# Reviewing a minibinder against an IS200/IS605 family transposase

This site on a bacterial IS200/IS605 family transposase poses a problem of mixed chemistry. Its largely helical surface sets aromatic and small aliphatic residues beside polar and charged ones, so a binder has to bury nonpolar surface without leaving polar groups cut off from both water and partners.

Target sequence: MSSTHLSLHYHIIFGTKNHQPMIQSAWRGDLHAYLGGIIRTANGIAESVGGVSDHVHLLVGLRATHRLADVLRELKSVSSGWVHDEIGLSNFAWQEGYGAFTVSPSEPGAVRRYIEQQAEHHRTRTFREEYLELLRRSGAEFDERYVWY

Starting binder, 94 residues: MSLKELIDEFERLIKEYGRLLREGKDEEKEEETFQKIQETYAEMKEARRENPDEDVYEERKRVIEVMKKIAKELSKDKKIFIPAALRTFKYILQ

Backbone model:
Amino acid sequence: MSSTHLSLHYHIIFGTKNHQPMIQSAWRGDLHAYLGGIIRTANGIAESVGGVSDHVHLLVGLRATHRLADVLRELKSVSSGWVHDEIGLSNFAWQEGYGAFTVSPSEPGAVRRYIEQQAEHHRTRTFREEYLELLRRSGAEFDERYVWY
Amino acid sequence: MSLKELIDEFERLIKEYGRLLREGKDEEKEEETFQKIQETYAEMKEARRENPDEDVYEERKRVIEVMKKIAKELSKDKKIFIPAALRTFKYILQ
């Protein structure tokens, strides 16, 4: 181990194309495990993966050598291939965009709990409502007209 | 190491990891082998970036078949890592 010490945590969020509820409960857990496996193969840490029928949340630890855009492309491309081939939903697709937010070293526990509670959270709240709130809290600039693509 | 040598090393490590998982007797060695797989994967990505046109069709094809066999043998439950690694390997060497 070198003398470099890093704590790089990201909360990653992306949804299905057109927010269709295509992630069926029967294989949702397997999808989440696959996403974790992609992160682990890429030499990251999959701290939590969750979500409901139309989107996923990941809490990951990454290294300074990771290129975030590459990580997202791998997550989406590899997992959609799995859904096509193993689940059999050939029209499954992810949205083109994603949210990715740094997580302070003191907050990974709270983010993990939030991800674990996705089913309860979305009993009365949509993905759009959740995502807009996360963007506002993060301070990211955004145009509400283009958030949902 | 060259991209082809890294692919060969990745194959060797995946075979060893599959064996260790089937036996289930040496968690320390499983962890060591897993870490080496991660390191080799990162090196393959970088080597591929440096040599985007290098022809590795036969090496890639060979390793895909090895990983498919191992994934089939380990398909139950906690071994989903190997199937995920297989798809990731296919993706980065495409």

All structures and outcomes here are computational predictions, judged at the interface, and none is measured. The binder meets the target through its helices 2 and 4. Each variant is made from the template, meaning the best design so far.

## 1. A85E

Predicted binding by the A85E variant trails that of the template. Binder A85, on helix 4, only grazes target T41, and the glutamate version cannot be placed reliably on the target. A longer, charged side chain may be hard to accommodate here. The template keeps A85.

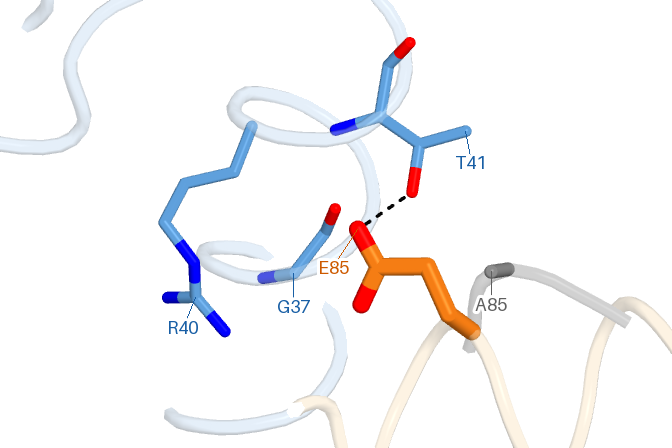
A85E near target G37, R40 and T41, with the old side chain gray, the new one orange and target residues blue. Each close-up shows one of several predicted models, with close polar atoms joined by dashes; the text counts only contacts that most of the models share.

## 2. T88V

Following T88V, the modelled complex shows impaired binding. Binder T88, on helix 4, rests against target T41. Valine has nearly the same shape but replaces the hydroxyl with a methyl, which suggests that the hydroxyl is useful in this background. The variant has no dependable bound arrangement to confirm this, and is set aside.

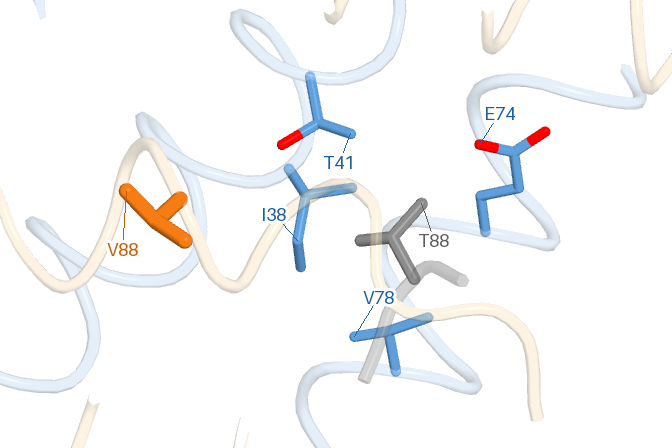
T88V laid onto the earlier design's pose, beside target I38, T41, E74 and V78.

## 3. Q38L/A84I

Compared with the template, the binder carrying Q38L/A84I shows a predicted loss of affinity. On helix 2, binder Q38 hydrogen-bonds to the backbone of target R40 and lies against N43. On helix 4, binder A84 fits against target Y34 and G37. Leucine cannot make that hydrogen bond, and branched isoleucine may crowd the close approach to glycine. The variant's placement is uncertain and either mutation could be responsible; neither is kept.

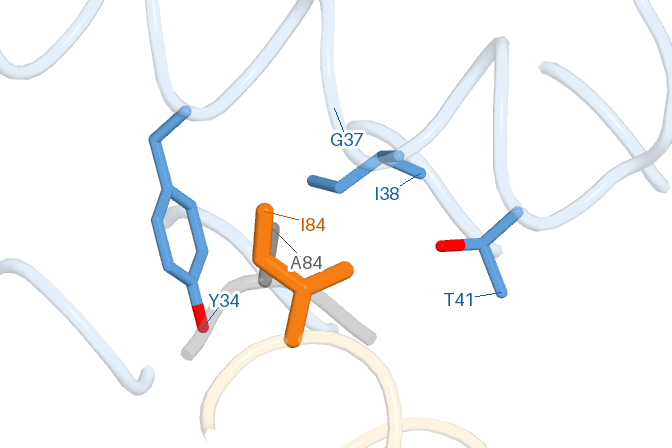
A84I with target Y34, G37, I38 and T41.

## 4. Y41F/R87M

Following Y41F/R87M, the binder is expected to hold the target more tightly. Binder Y41, on helix 2, contacts target T41 and A42 and hydrogen-bonds to E74; phenylalanine retains only T41. Binder R87, on helix 4, lies against target W82 and forms salt bridges with D85 and E86; methionine retains only W82. Elsewhere, binder T88 gains a hydrogen bond to target T41, while binder E46 loses its salt bridge to target R67.

The lost polar pairs may barely repay the cost of shedding water, leaving nonpolar contact the better bargain. Neither mutation is tested alone, and both enter the template.

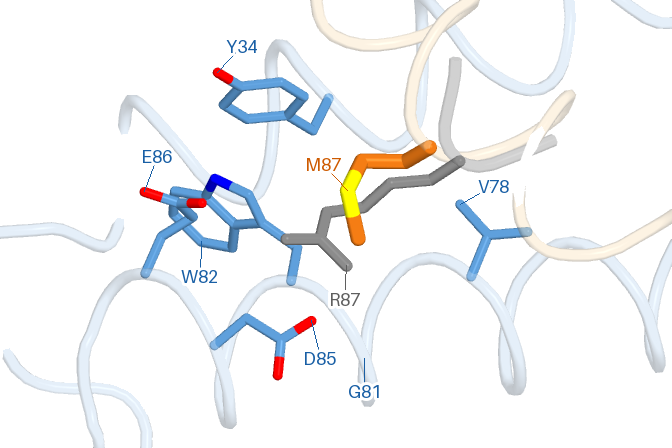
R87M with target W82, D85, E86 and their neighbours.

## 5. F34S/Q38D

For F34S/Q38D, the predicted call is far worse. Binder F34, on helix 2, leans on target R40, whose backbone accepts the hydrogen bond from binder Q38. Serine removes the aromatic surface, and charged aspartate has no side-chain donor for that bond. Together they plausibly undo the hold around target R40, although the variant yields no trustworthy complex. The template stands.

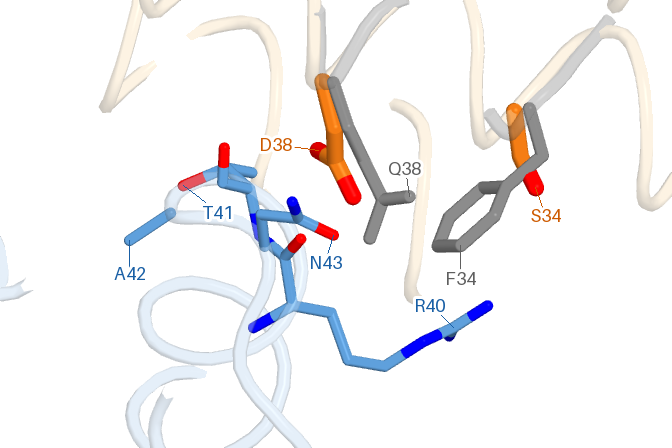
F34S/Q38D laid onto the earlier design's pose, beside target R40, T41, A42 and N43.

## 6. Y91I

Against the template, Y91I is predicted to lose heavily on binding. Binder Y91, on helix 4, covers target S77 and V78. With isoleucine, no clear binding position emerges. A shorter, branched side chain probably lacks the ring's reach and flat face. Y91 stays.

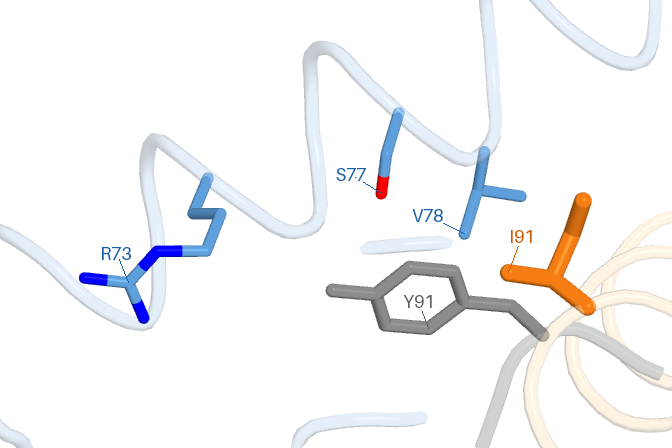
Y91I with target R73, S77 and V78.

## 7. Q38T

Computed binding by the Q38T variant resembles that of the template. Threonine keeps the contact with target N43 but gives up the hydrogen bond to the target R40 backbone. That bond therefore seems dispensable, at least when a compact polar side chain still meets N43. The template retains Q38.

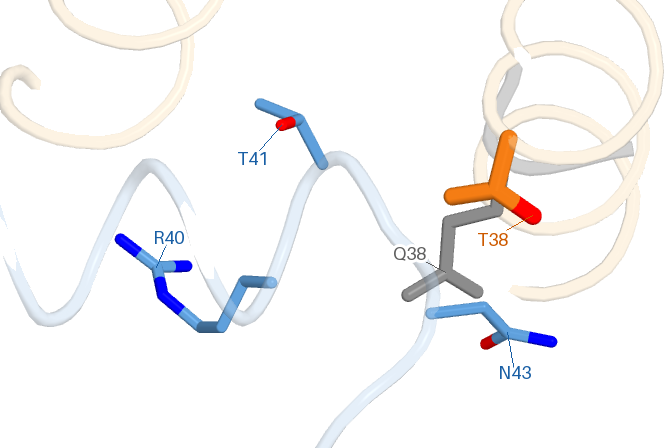
Q38T with target R40, T41 and N43.

## 8. F34L/A84L

With F34L/A84L, the modelled complex shows severely impaired binding. Unlike phenylalanine, binder L34 has no lasting contact with target R40. Binder L84 still meets target Y34 and G37 and also reaches I38. However, binder Q38 stops resting on target N43, and target T41 loses both its contact with binder F81 and its hydrogen bond to binder T88.

Extra bulk at binder position 84 may prop the helices apart, though the missing ring at 34 could matter as much. Both mutations are dropped.

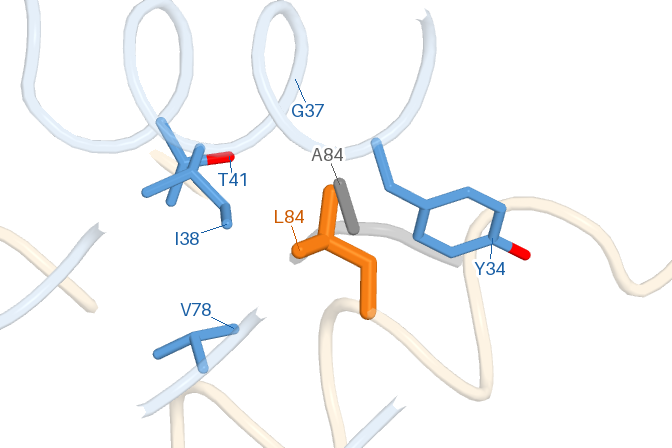
A84L with target Y34, G37, I38, T41 and V78.

## 9. I80E

Relative to the template, the binder carrying I80E shows essentially no change in predicted affinity. Binder I80, on helix 4, sits against target A33 and Y34, whereas glutamate finds no steady partner. Meanwhile, binder Q38 gains a hydrogen bond to target N43, and binder K90 a salt bridge to target E86. These may offset the lost packing, or that packing may contribute little. I80 remains.

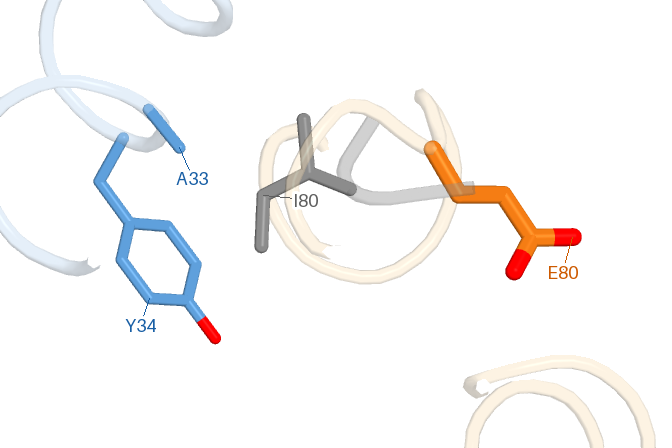
I80E with target A33 and Y34.

## 10. F34Y

Following F34Y, the binder is expected to bind less tightly. Phenylalanine lies against target R40, but tyrosine only brushes it. The added hydroxyl may shift the ring through its size or its need for water, so aromatic character alone appears insufficient. The template keeps F34.

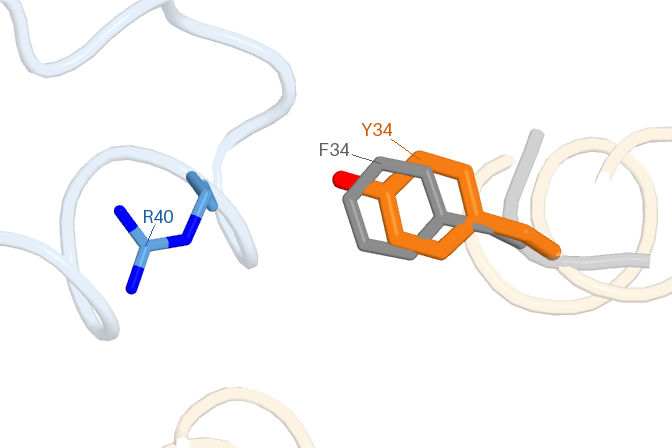
F34Y beside target R40.

## 11. Q38G/A85L

The computed call on Q38G/A85L is worse. Binder G38 loses the hydrogen bond to target R40 and only skims T41 and N43. Binder L85, like alanine, scarcely reaches target T41. Binder F34 gains contact with target T41, but binder I80, F81 and A84 lose target A33, T41 and G37, respectively. Glycine may loosen helix 2, or leucine may displace helix 4. Neither is carried forward.

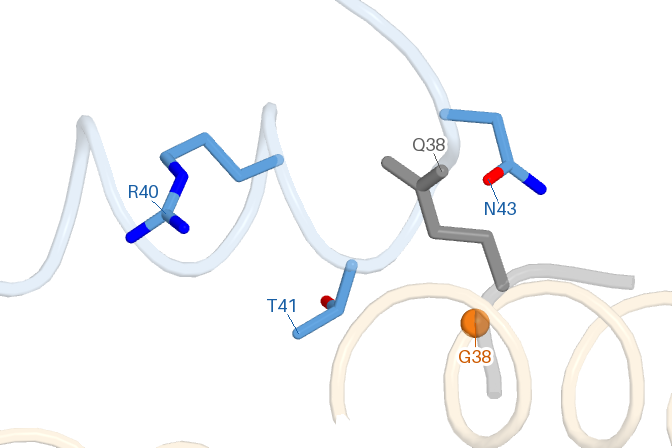
Q38G with target R40, T41 and N43.

## 12. F41T

Against the template, F41T likely loses on binding, according to the prediction. Binder F41 presses on target T41, which the shorter threonine hardly reaches. The hydrogen bond from binder T88 to the same target residue also disappears. The ring apparently supplies packing and helps hold the neighbouring geometry, and it is retained.

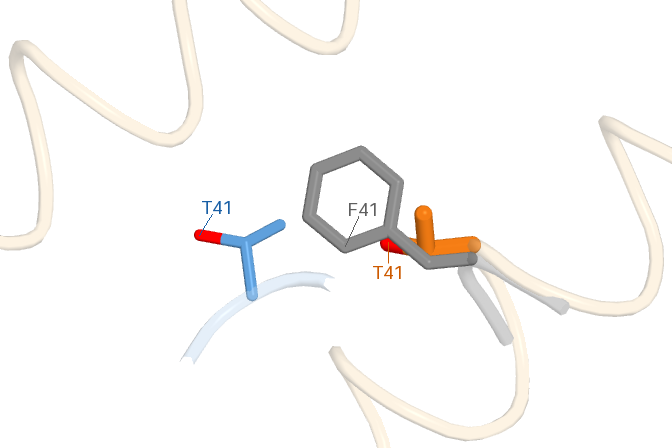
Binder mutation F41T beside target T41.

## 13. P83Q

Predicted binding by the P83Q variant surpasses that of the template. Binder P83, on helix 4, contacts target Y34; glutamine preserves that contact and adds a hydrogen bond to it. The new bond is a plausible source of the gain, and replacing proline also restores a backbone NH that may suit the helix. P83Q joins the template.

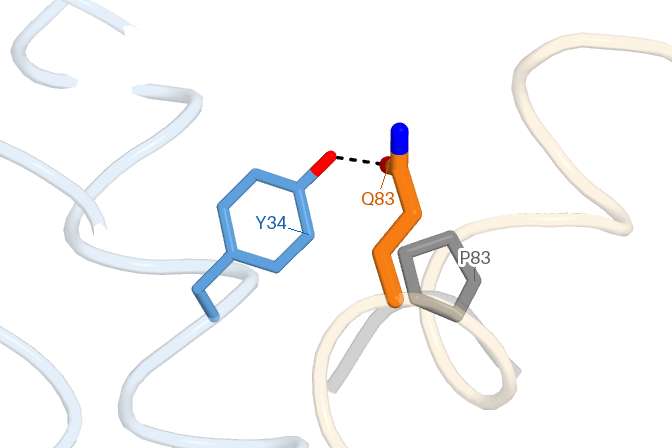
P83Q beside target Y34.

## 14. T88F/Y91V

After T88F/Y91V, the modelled complex shows greatly impaired binding. Binder F88 exchanges threonine's hydrogen bond to target T41 for packing against T41, A42 and E74. Binder V91 touches only target V78, where tyrosine spans E74, S77 and V78. The shortened side chain at 91 echoes Y91I and could explain the loss, though crowding by F88 is also possible. The template is unchanged.

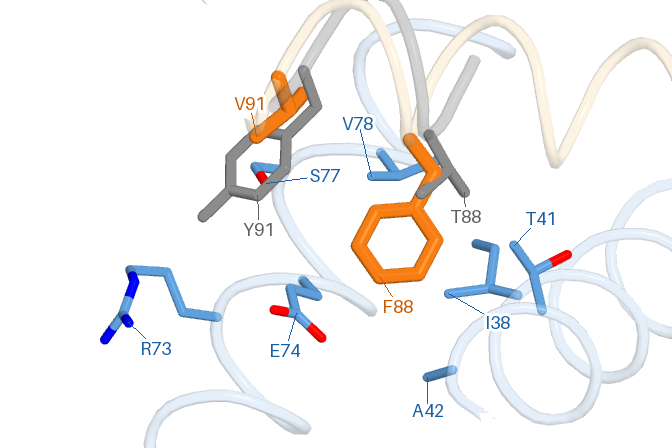
T88F/Y91V with target T41, A42, E74, S77, V78 and their neighbours.

## 15. E73K/T88V

Compared with the template, the binder carrying E73K/T88V shows a predicted gain in affinity. Binder position 73, on helix 3, has no persistent target contact as either residue. Binder V88 loses the hydrogen bond to target T41 but nestles among I38, T41 and V78, a largely nonpolar setting suited to valine.

T88V alone fares worse in variant 2, before Y41F/R87M and P83Q. Those changes may make valine a better fit, or the charge reversal at 73 may act indirectly; the contacts do not settle which. Both mutations enter the template.

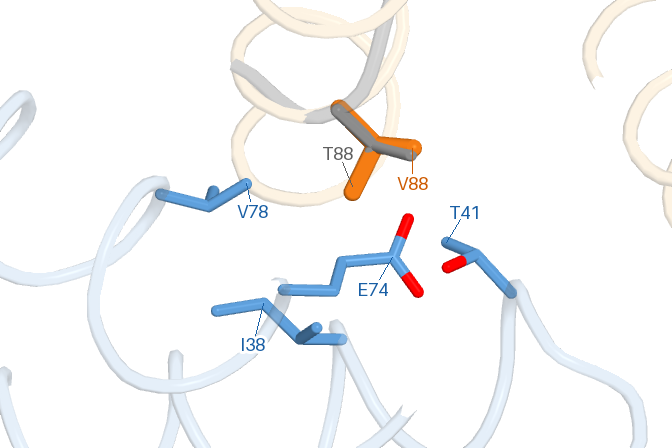
T88V with target I38, T41, E74 and V78.

## 16. F34W/I80L

Following F34W/I80L, the binder is expected to bind far less tightly. Binder W34 keeps target R40 and adds T41, while binder F81 loses its contact with that threonine. Binder L80 meets target D30 instead of A33 and Y34. Since I80E gives up the same packing at no evident cost, the bulky tryptophan is the likelier cause, though it is not tested alone. Neither mutation is kept.

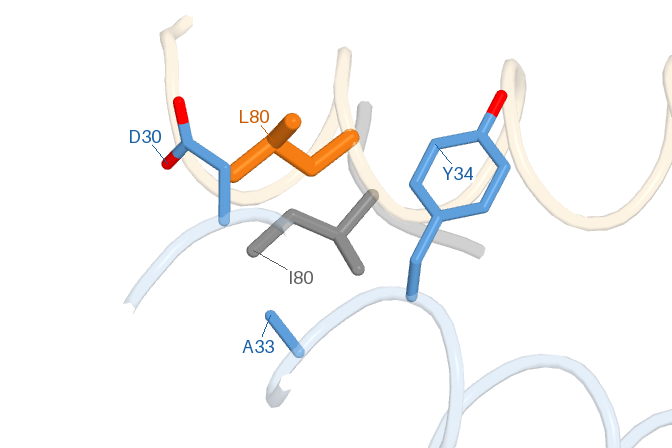
I80L with target D30, A33 and Y34.

## 17. Q38K/Y91H

For Q38K/Y91H, the predicted call is far worse. In the template, binder Q38 hydrogen-bonds to target N43 and the R40 backbone, while binder Y91 covers target E74, S77 and V78. The variant cannot be positioned with confidence. Lysine may be repelled by target R40, and the smaller, more polar histidine may be a poor substitute for tyrosine. The template stands.

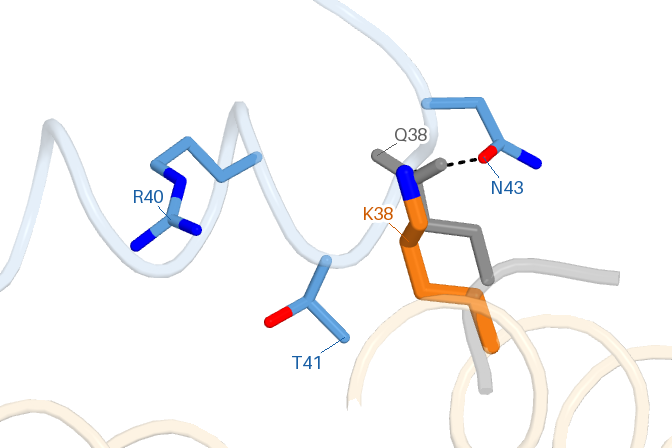
Q38K with target R40, T41 and N43.

## 18. M87G

Against the template, M87G is predicted to win on binding. Binder M87 rests on target W82, whereas glycine only lightly approaches Y34 and V78. The surrounding contacts rearrange: binder I80 gains target D30, binder F81 trades target T41 for G37, and binder V88 loses target V78. Binder Q83 replaces its earlier hydrogen bond to target Y34 with a backbone one.

Glycine's own contacts do not explain the gain. Removing the side chain may let helix 4 settle more favourably, despite glycine's usual cost to a helix. M87G is carried forward.

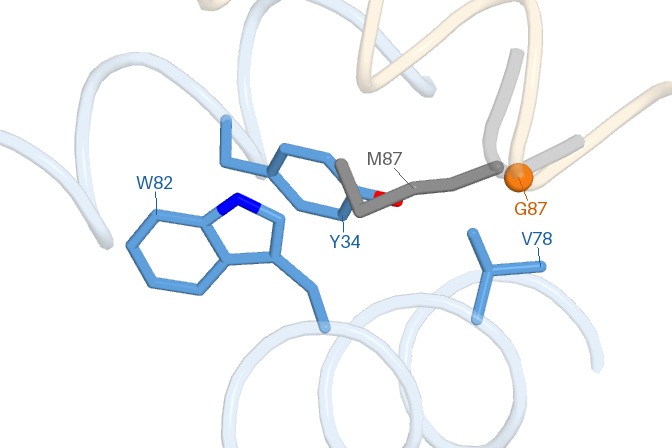
M87G with target Y34, V78 and W82.

## The resulting design

The best design is variant 18, which differs from the start by Y41F/E73K/P83Q/R87G/T88V. It is predicted to bind far better than the starting binder, and its interface is modelled with confidence.

Final sequence: MSLKELIDEFERLIKEYGRLLREGKDEEKEEETFQKIQETFAEMKEARRENPDEDVYEERKRVIEVMKKIAKKLSKDKKIFIQAALGVFKYILQ

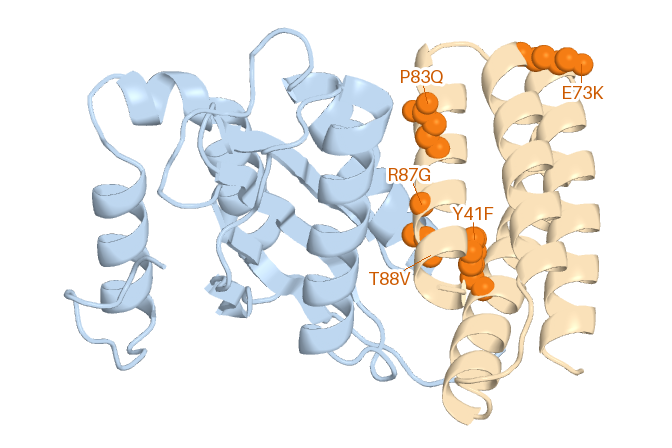
The final complex, with the target pale blue, the binder pale orange and side chains that differ from the start as orange spheres.

## What this target wants from a binder

On binder helix 2, the predictions favor phenylalanine at 34 against target R40, and phenylalanine at 41 against target T41. Binder position 38 suits a neutral polar residue, glutamine or threonine, beside target N43.

On binder helix 4, they favor tyrosine at 91 across target E74, S77 and V78, with small residues in the middle: alanine at 84 against target Y34 and G37, and glycine at 87. Binder Q83 offers both packing and polar groups, contacting target Y34 and, in the final complex, also hydrogen-bonding to W82 and E86. Binder V88 ends up against target I38, T41 and E74, but is favored only alongside E73K in the later background. Binder position 80 tolerates glutamate.

Binder F81 meets target G37 and R40, and binder K45, K76 and K90 form salt bridges with target E74, D30 and D85, respectively. None of these binder positions is mutated, so their importance is untested.

The predictions disfavor replacing binder F34, even with another aromatic residue, shortening F41 or Y91, and placing glutamate at 85. Bulk at 84, 85 or 88 and charge at 38 also look unfavorable, though that evidence comes only from paired mutations. Overall, they favor keeping the rings in place and the helices closely fitted, even at the expense of some salt bridges and hydrogen bonds.